# Mutations in a minibinder against a LysR family regulator

Target, a LysR family transcriptional regulator from Gammaproteobacteria (possibly one domain of it): MHWDDLRVFLAVAREGSISGGARRLNVQHSTVSRRLLQLEKDLGTRLLERKPSGYELTEAGEELKRSASRMELEFLDCEGALAGRTVSCVATCMSRPSTTWRRVS

Starting design, a minibinder of 74 residues: DFFNFYIYSWEEAKIYKKIFKEYIKKGILSREETIMMRNRLDVFALSAKSGEKQARLLDEFYNLIESYLEKLNQ

This is the structural model for those sequences.
Amino acid sequence: MHWDDLRVFLAVAREGSISGGARRLNVQHSTVSRRLLQLEKDLGTRLLERKPSGYELTEAGEELKRSASRMELEFLDCEGALAGRTVSCVATCMSRPSTTWRRVS
Amino acid sequence: DFFNFYIYSWEEAKIYKKIFKEYIKKGILSREETIMMRNRLDVFALSAKSGEKQARLLDEFYNLIESYLEKLNQ
Repeated sequence: MHWDDLRVFLAVAREGSISGGARRLNVQHSTVSRRLLQLEKDLGTRLLERKPSGYELTEAGEELKRSASRMELEFLDCEGALAGRTVSCVATCMSRPSTTWRRVS
Repeated sequence: DFFNFYIYSWEEAKIYKKIFKEYIKKGILSREETIMMRNRLDVFALSAKSGEKQARLLDEFYNLIESYLEKLNQ
């Protein structure tokens, strides 16, 4: 399981659609769906429950979203610390338990 | 009814893509109805294995949906 796979899942989980995830990641929709299916296969569990109105995160999907969000914040903190040789690490001071990352369109 | 069906096969996906294409030409789909089609395609895309032809079908169908949603936002 690679960080790139988690980034695909995280994008879809946050955007609420394959289209939203594909747009955020600048990849084809079929690439997103294929990677999500492979991620579920690699983990041996469903992350997305298929419903009549679309899909929802499973309990495992919610847990992975929380874990991947923490990993993303730690990655950004690391980048900020390295780049902070010229400015204070402002990004590392912004910890929020809610979804704080906005989609850039 | 068009929105009472789920997509269960690649043949159905092809048929619904054709119907969707005609409906957006006529301008008779609301934003909400278009989002419903996207959600049904999402469920199918997360349920079915795809080869190269199937991936192109999905990407073309999604492109039609996203283009139309963008037009409806204006």

The site combined a nonpolar patch, formed by target I18, L36, L48 and Y55, with polar surroundings. These included target S17 and S19, the stretch from Q28 to R34, and a turn between strands at P52 and S53. The binder laid its second helix across the patch and the turn, while its third helix met target S19, Q28, H29 and S30.

All structures and changes in binding described here were computed, with none measured by experiment. Each candidate was compared with its parent, the best design up to that point.

## R38K and E66G

Binder R38, in helix 2, grazed target S17 and S19, while binder E66, in helix 3, lay against S19 and hydrogen-bonded to it. With lysine and glycine in their places, the candidate ranked far lower and was dropped. No reliable complex emerged. Glycine removes a hydrogen-bonding group and can loosen a helix, but the two mutations' effects could not be separated.

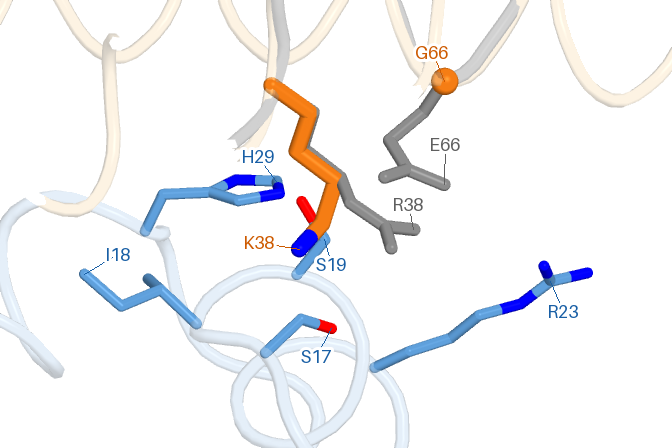
R38K and E66G are laid onto the parent's pose near target S17, I18, S19, R23 and H29, with old side chains gray, new ones orange and target residues blue. In every panel, a dashed line is a polar contact in that particular model; the text goes by what most predictions agree on, which may be fewer bonds.

## V43F

Phenylalanine replaced binder V43, which rested on target R50 and G54 from helix 2. Predicted affinity fell, and valine stayed. The ring kept R50 but lost G54, although binder L46 gained contact with target R50 and binder Y62 with target I18. A compact side chain probably fitted better against the glycine backbone.

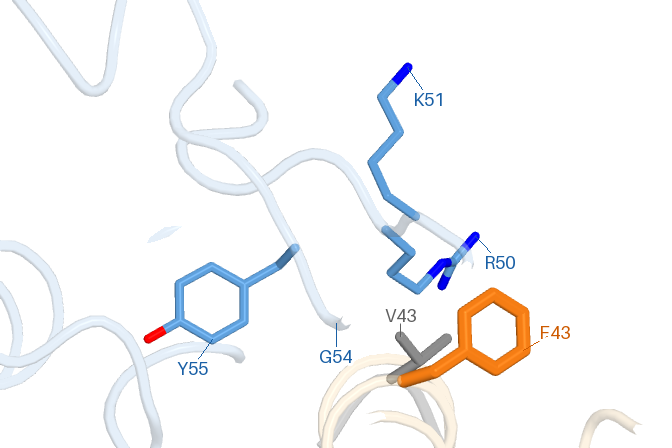
V43F is shown beside target R50, K51, G54 and Y55.

## Y6F and A55K

Binder Y6, a loop residue lying against target P52, lost its hydroxyl, and binder A55, at the edge of target S30 in helix 3, became lysine. The pair underperformed badly in silico and was discarded. The binder could not be placed with confidence, and this candidate alone could not show which mutation was responsible.

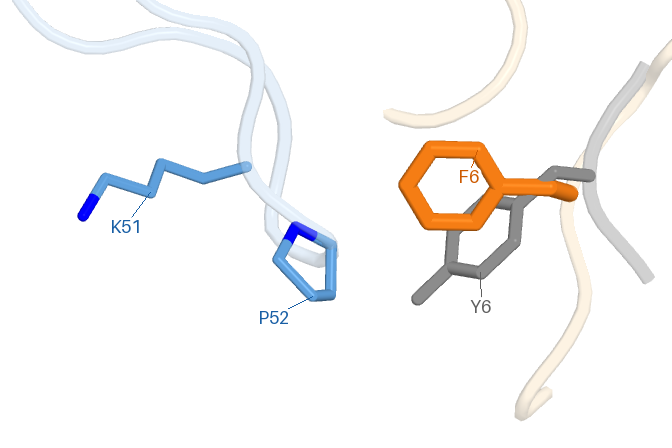
Y6F is shown with target K51 and P52.

## N39H

Binder N39, in helix 2, hydrogen-bonded to the backbone of target S53. Histidine here ranked far below the parent, which was retained. The model settled on no dependable arrangement, perhaps because the bulkier ring could not reproduce the amide's approach to the turn.

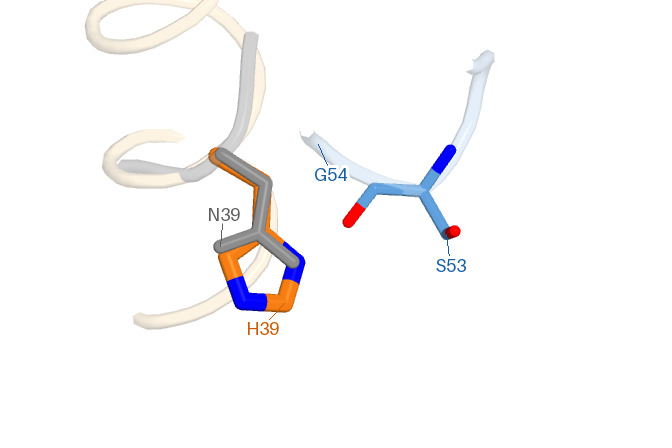
N39H appears next to target S53 and G54.

## A48S

Serine added a hydroxyl to binder A48, a loop residue in faint contact with target L37. Predicted affinity rose, and this candidate became the parent. The serine touched L37 just as lightly, so its contacts did not explain the gain. It may have favored a useful loop shape.

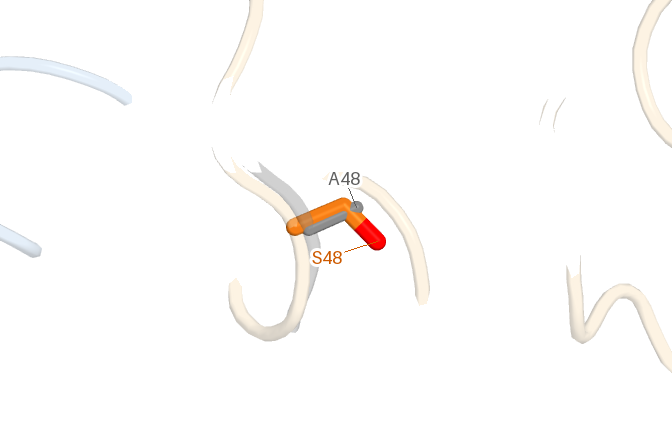
A48S is shown with no target residue near enough to draw.

## V43E

This mutation put a negative charge at binder V43, against target R50 and G54. The candidate ranked far lower and was set aside. It gave no trustworthy complex, despite the nearby arginine. Glutamate is costly to strip of water, and together with the phenylalanine result this suggested a preference for a small nonpolar group.

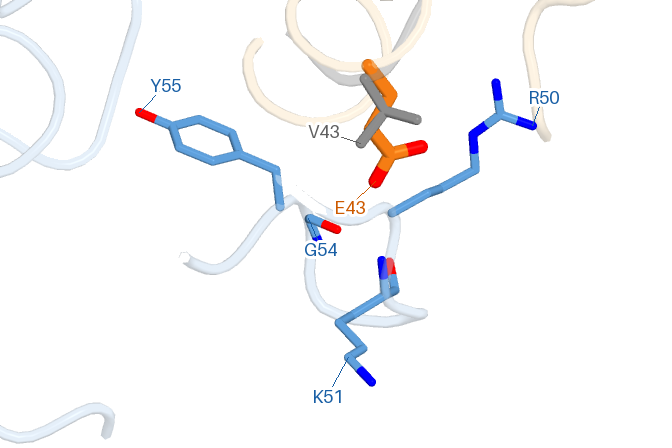
V43E is shown among target R50, K51, G54 and Y55.

## Y62F

In the parent, binder Y62 reached from helix 3 to target I18 and H29. Removing only its hydroxyl made predicted affinity fall steeply, so tyrosine remained. The binder's placement became uncertain. No hydrogen bond to the target had been identified for that hydroxyl, leaving the size of the loss unexplained.

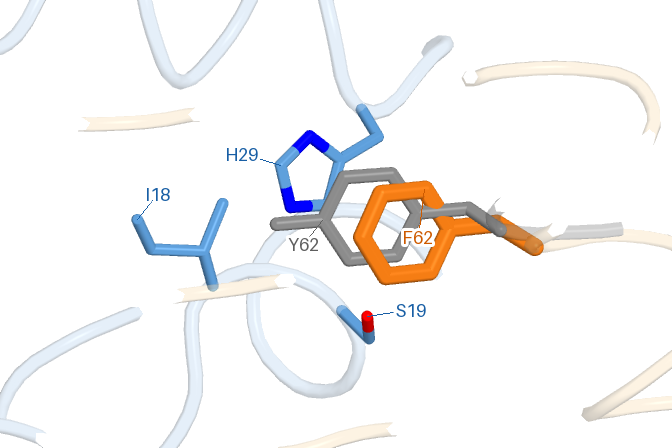
Y62F is shown with target I18, S19 and H29.

## A55T

Threonine replaced binder A55, which only brushed target S30. The candidate underperformed by a wide margin in silico and was not kept. No convincing binding mode was found. A branched side chain may have crowded the target, and threonine also suits a helix less well than alanine.

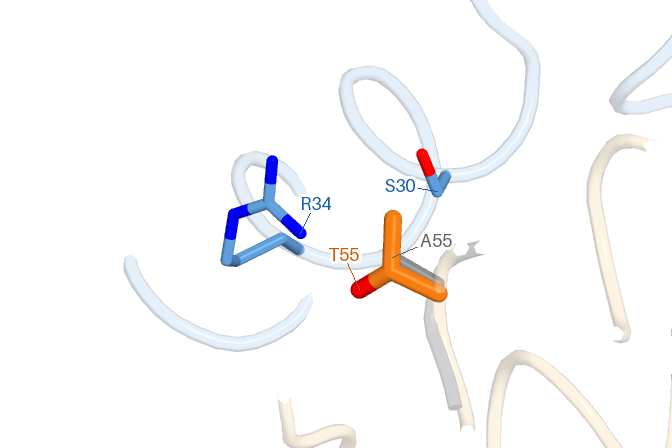
A55T appears near target S30 and R34.

## E66L

Binder E66 lay against target S19, hydrogen-bonded to it and, in this parent, formed a salt bridge with target R23. Leucine in its place ranked far lower, leaving the parent unchanged.

Leucine still touched S19 but made neither polar interaction. Elsewhere, binder N39 settled against target S53 and G54, and binder R40 hydrogen-bonded to the backbone of target P52. These additions apparently could not make up for the carboxylate.

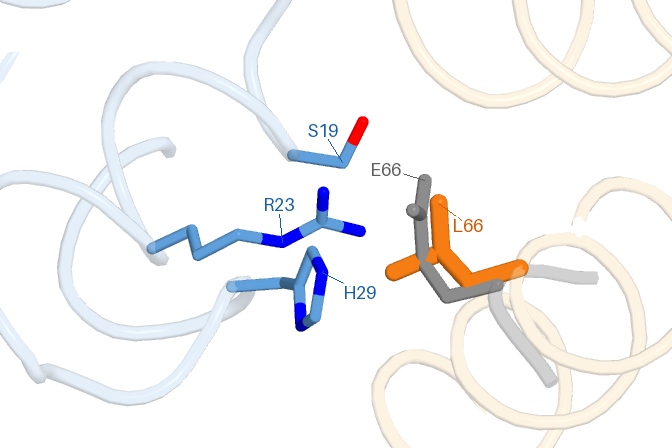
E66L is shown beside target S19, R23 and H29.

## R38L and L46F

Binder R38, on the fringe of target S17 and S19, became leucine, and binder L46 became phenylalanine. L46 had nestled from helix 2 among target I18, S33, L36, L48 and Y55, its backbone hydrogen-bonding to target R50. Predicted affinity fell sharply, and neither mutation was kept. No reliable pose remained. The ring may have overfilled the patch, although losing the arginine could also have mattered.

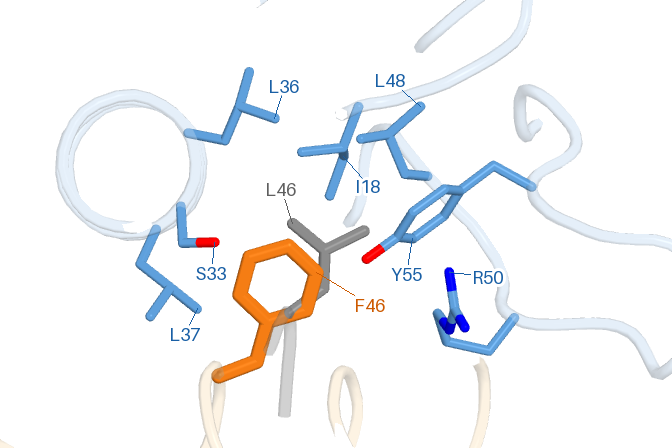
L46F is shown among target I18, S33, L36, L37, L48, R50 and Y55.

## A55K

Lysine was now introduced alone at binder A55, beside target S30. It ranked far below the parent and was rejected. The complex was again poorly defined, so A55K could have accounted for the earlier loss with Y6F. As with threonine, lack of room was a plausible cause, possibly compounded by repulsion from target R34.

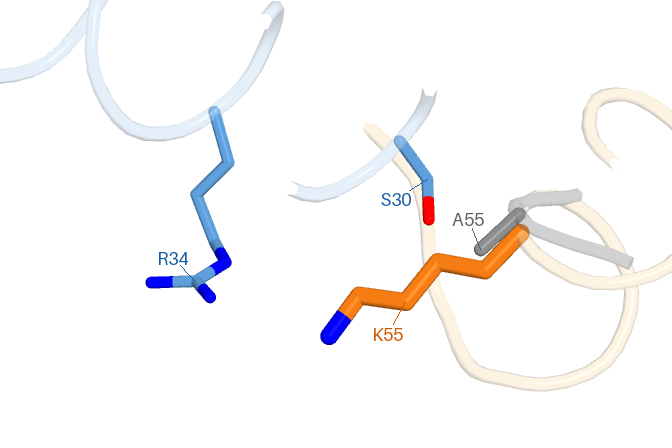
A55K is shown near target S30 and R34.

## E66D

Aspartate shortened binder E66, the partner of target S19 and R23, by a methylene group while preserving its charge. The candidate outperformed the parent in silico and replaced it, carrying A48S along.

Binder D66 hydrogen-bonded to target S19 and H29, and the R23 salt bridge was gone. The shorter acid probably held its carboxylate in a better position, with less flexibility to lose on binding.

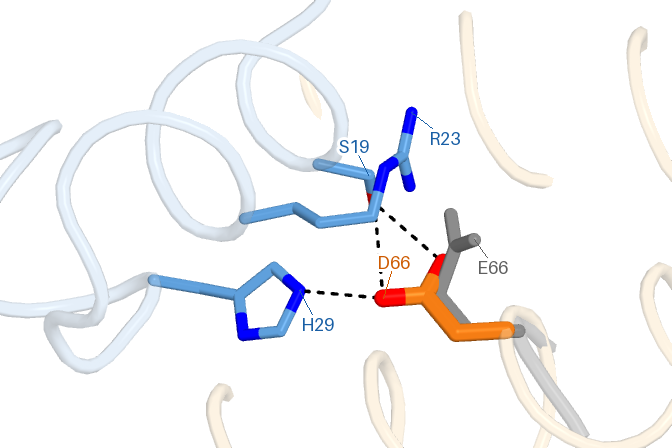
E66D appears with target S19, R23 and H29.

## Y6K and R38Y

Lysine replaced binder Y6, which leaned on target P52, and tyrosine replaced binder R38, which skimmed target S17 and S19. A large fall in predicted affinity ruled the pair out. The binder had no well-defined position. Either the loss of ring contact with proline or the new bulk near the serines could have contributed.

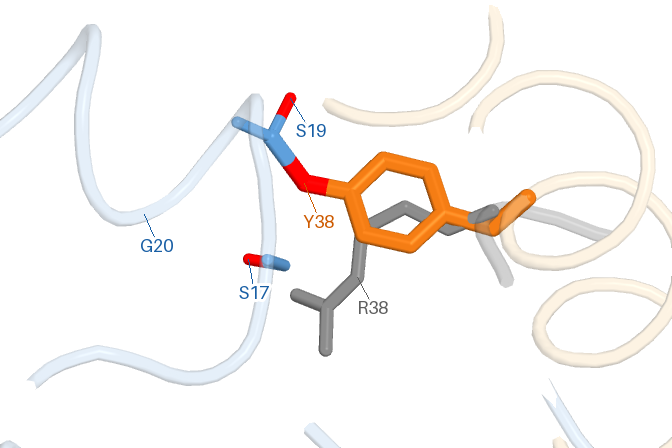
R38Y is shown next to target S17, S19 and G20.

## D59N

From helix 3, binder D59 touched target Q28 and hydrogen-bonded to the backbone of H29 and S30 and to the S30 side chain. Its neutral counterpart, asparagine, ranked far lower and was not adopted.

All those contacts survived, and a hydrogen bond to Q28 was added. Charge was the likely difference: target H29 and S30 begin a helix, where exposed backbone NH groups favor a carboxylate over an amide.

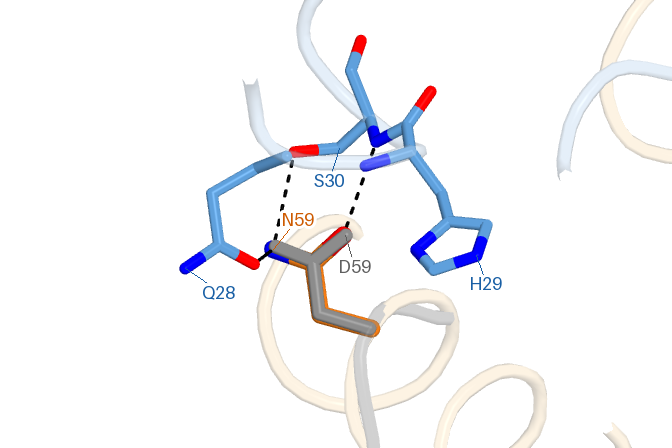
D59N is shown against target Q28, H29 and S30.

## G51S and E52D

Neither binder G51, in the loop before helix 3, nor binder E52, at that helix's start, had a lasting contact with the target. When they became serine and aspartate, predicted affinity rose, and both joined A48S and E66D in the new parent.

Target R34 now formed a salt bridge with binder D52 and hydrogen bonds with the backbone of binder S51 and the backbone and side chain of binder S50. The loop seemed to have organized around the arginine, though neither mutation could be credited alone.

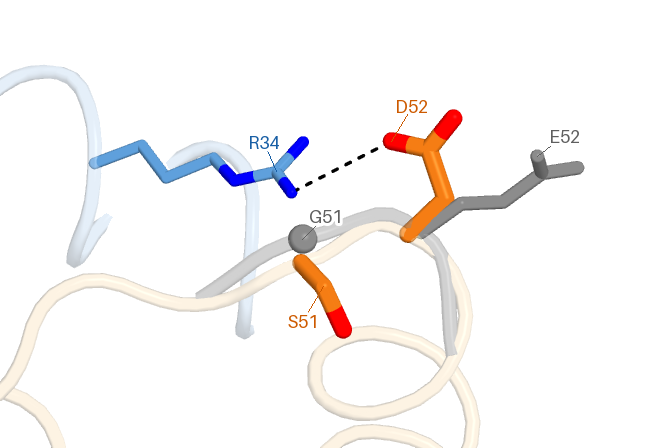
G51S and E52D are shown with target R34.

## F44L

Binder F44, in helix 2, had no persistent target partner. Leucine there ranked lower, and phenylalanine was retained. The leucine likewise made no lasting contact, and a close approach between the like charges of binder K49 and target K41 disappeared. These contacts did not explain the loss, which may have arisen from packing within the binder.

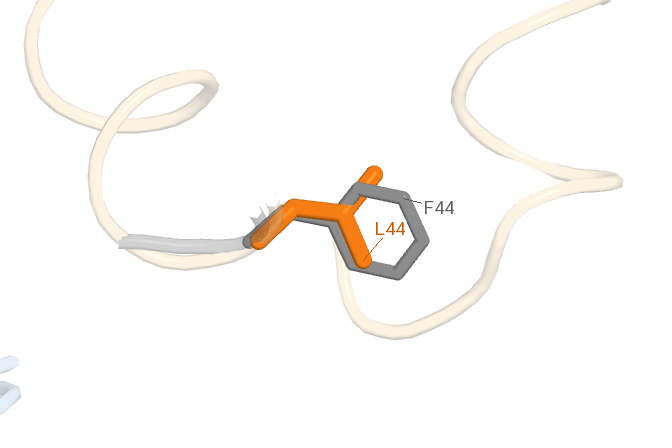
F44L is shown without target residues, none being close enough.

## Y62S

Serine removed the ring of binder Y62, which lay against target I18 and H29. The candidate underperformed heavily in silico and was discarded.

Serine touched H29 but not I18. Binder D59 and D66 lost their hydrogen bonds to target H29, and binder L46 lost target S33. Binder R38 gained contact with target S17, and binder D42 hydrogen-bonded to target H29 and Y55. Given the phenylalanine result, the position seemed to need ring and hydroxyl together.

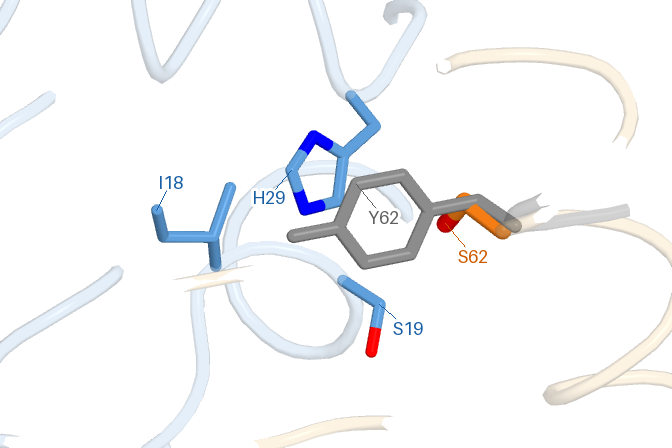
Y62S appears beside target I18, S19 and H29.

## R38H

Binder R38, in marginal contact with target S17 and S19, was changed on its own to histidine. Predicted affinity fell greatly, and arginine stayed. Histidine gained a hydrogen bond to S19, so the contacts gave no explanation. Arginine's reach or guanidinium group may have mattered, which would also fit the paired mutations at this position.

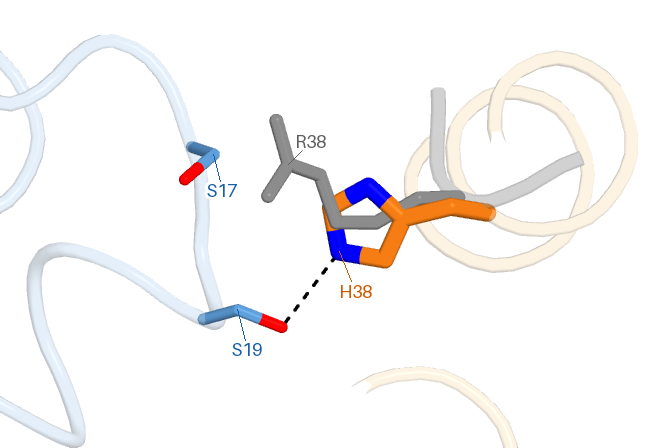
R38H is shown with target S17 and S19.

## Y62A and D66H

Alanine replaced binder Y62, against target I18 and H29, and histidine replaced binder D66, hydrogen-bonded to target S19 and H29. The candidate ranked far lower, and the parent stood.

Alanine kept only H29, while histidine lay against target R23 and hydrogen-bonded to it. Binder R38 and D42 gained the same contacts as with Y62S, suggesting a shared response to losing the ring. Binder D52 lost its salt bridge with target R34, although binder K49 was no longer close to target K41. Each mutation's share of the loss was unresolved.

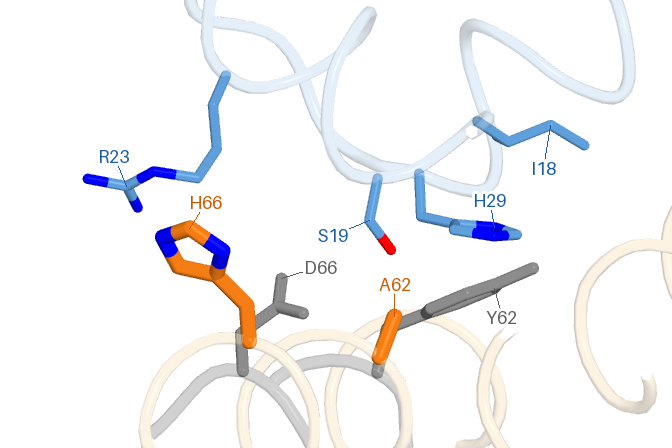
Y62A and D66H are shown among target I18, S19, R23 and H29.

## The final design and what the target favored

The best design carried A48S, G51S, E52D and E66D: DFFNFYIYSWEEAKIYKKIFKEYIKKGILSREETIMMRNRLDVFALSSKSSDKQARLLDEFYNLIDSYLEKLNQ

It ranked far higher than the starting design, and its interface was predicted with confidence.

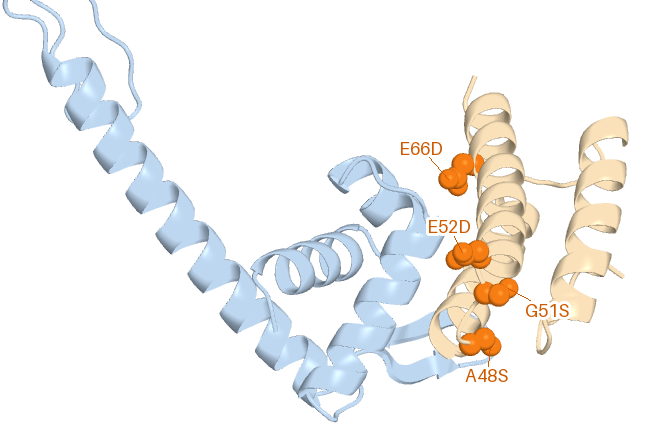
The final complex is shown with the target pale blue, the binder pale orange and side chains that differ from the start as orange spheres.

The predictions favored a closely fitted nonpolar center. Binder L46 occupied the patch around target I18, L36, L48 and Y55, compact binder V43 met the turn, and binder Y62 covered target I18 and H29, where neither phenylalanine nor serine could stand in for it. Binder D42 held the backbone of target I18 and binder Y6 rested on target P52, although these two, like L46, were never changed in isolation.

Around that center, the predictions favored short acids: binder D59 at the target helix beginning with H29, binder D66 between target S19 and H29, and binder D52, with the adjoining serine-rich loop, at target R34. They also favored serine at binder position 48 and keeping binder R38, N39 and F44. They disfavored bulk or negative charge at binder position 43, larger residues at 55, and loss of the acid at 59 or 66, even when new hydrogen bonds appeared in exchange.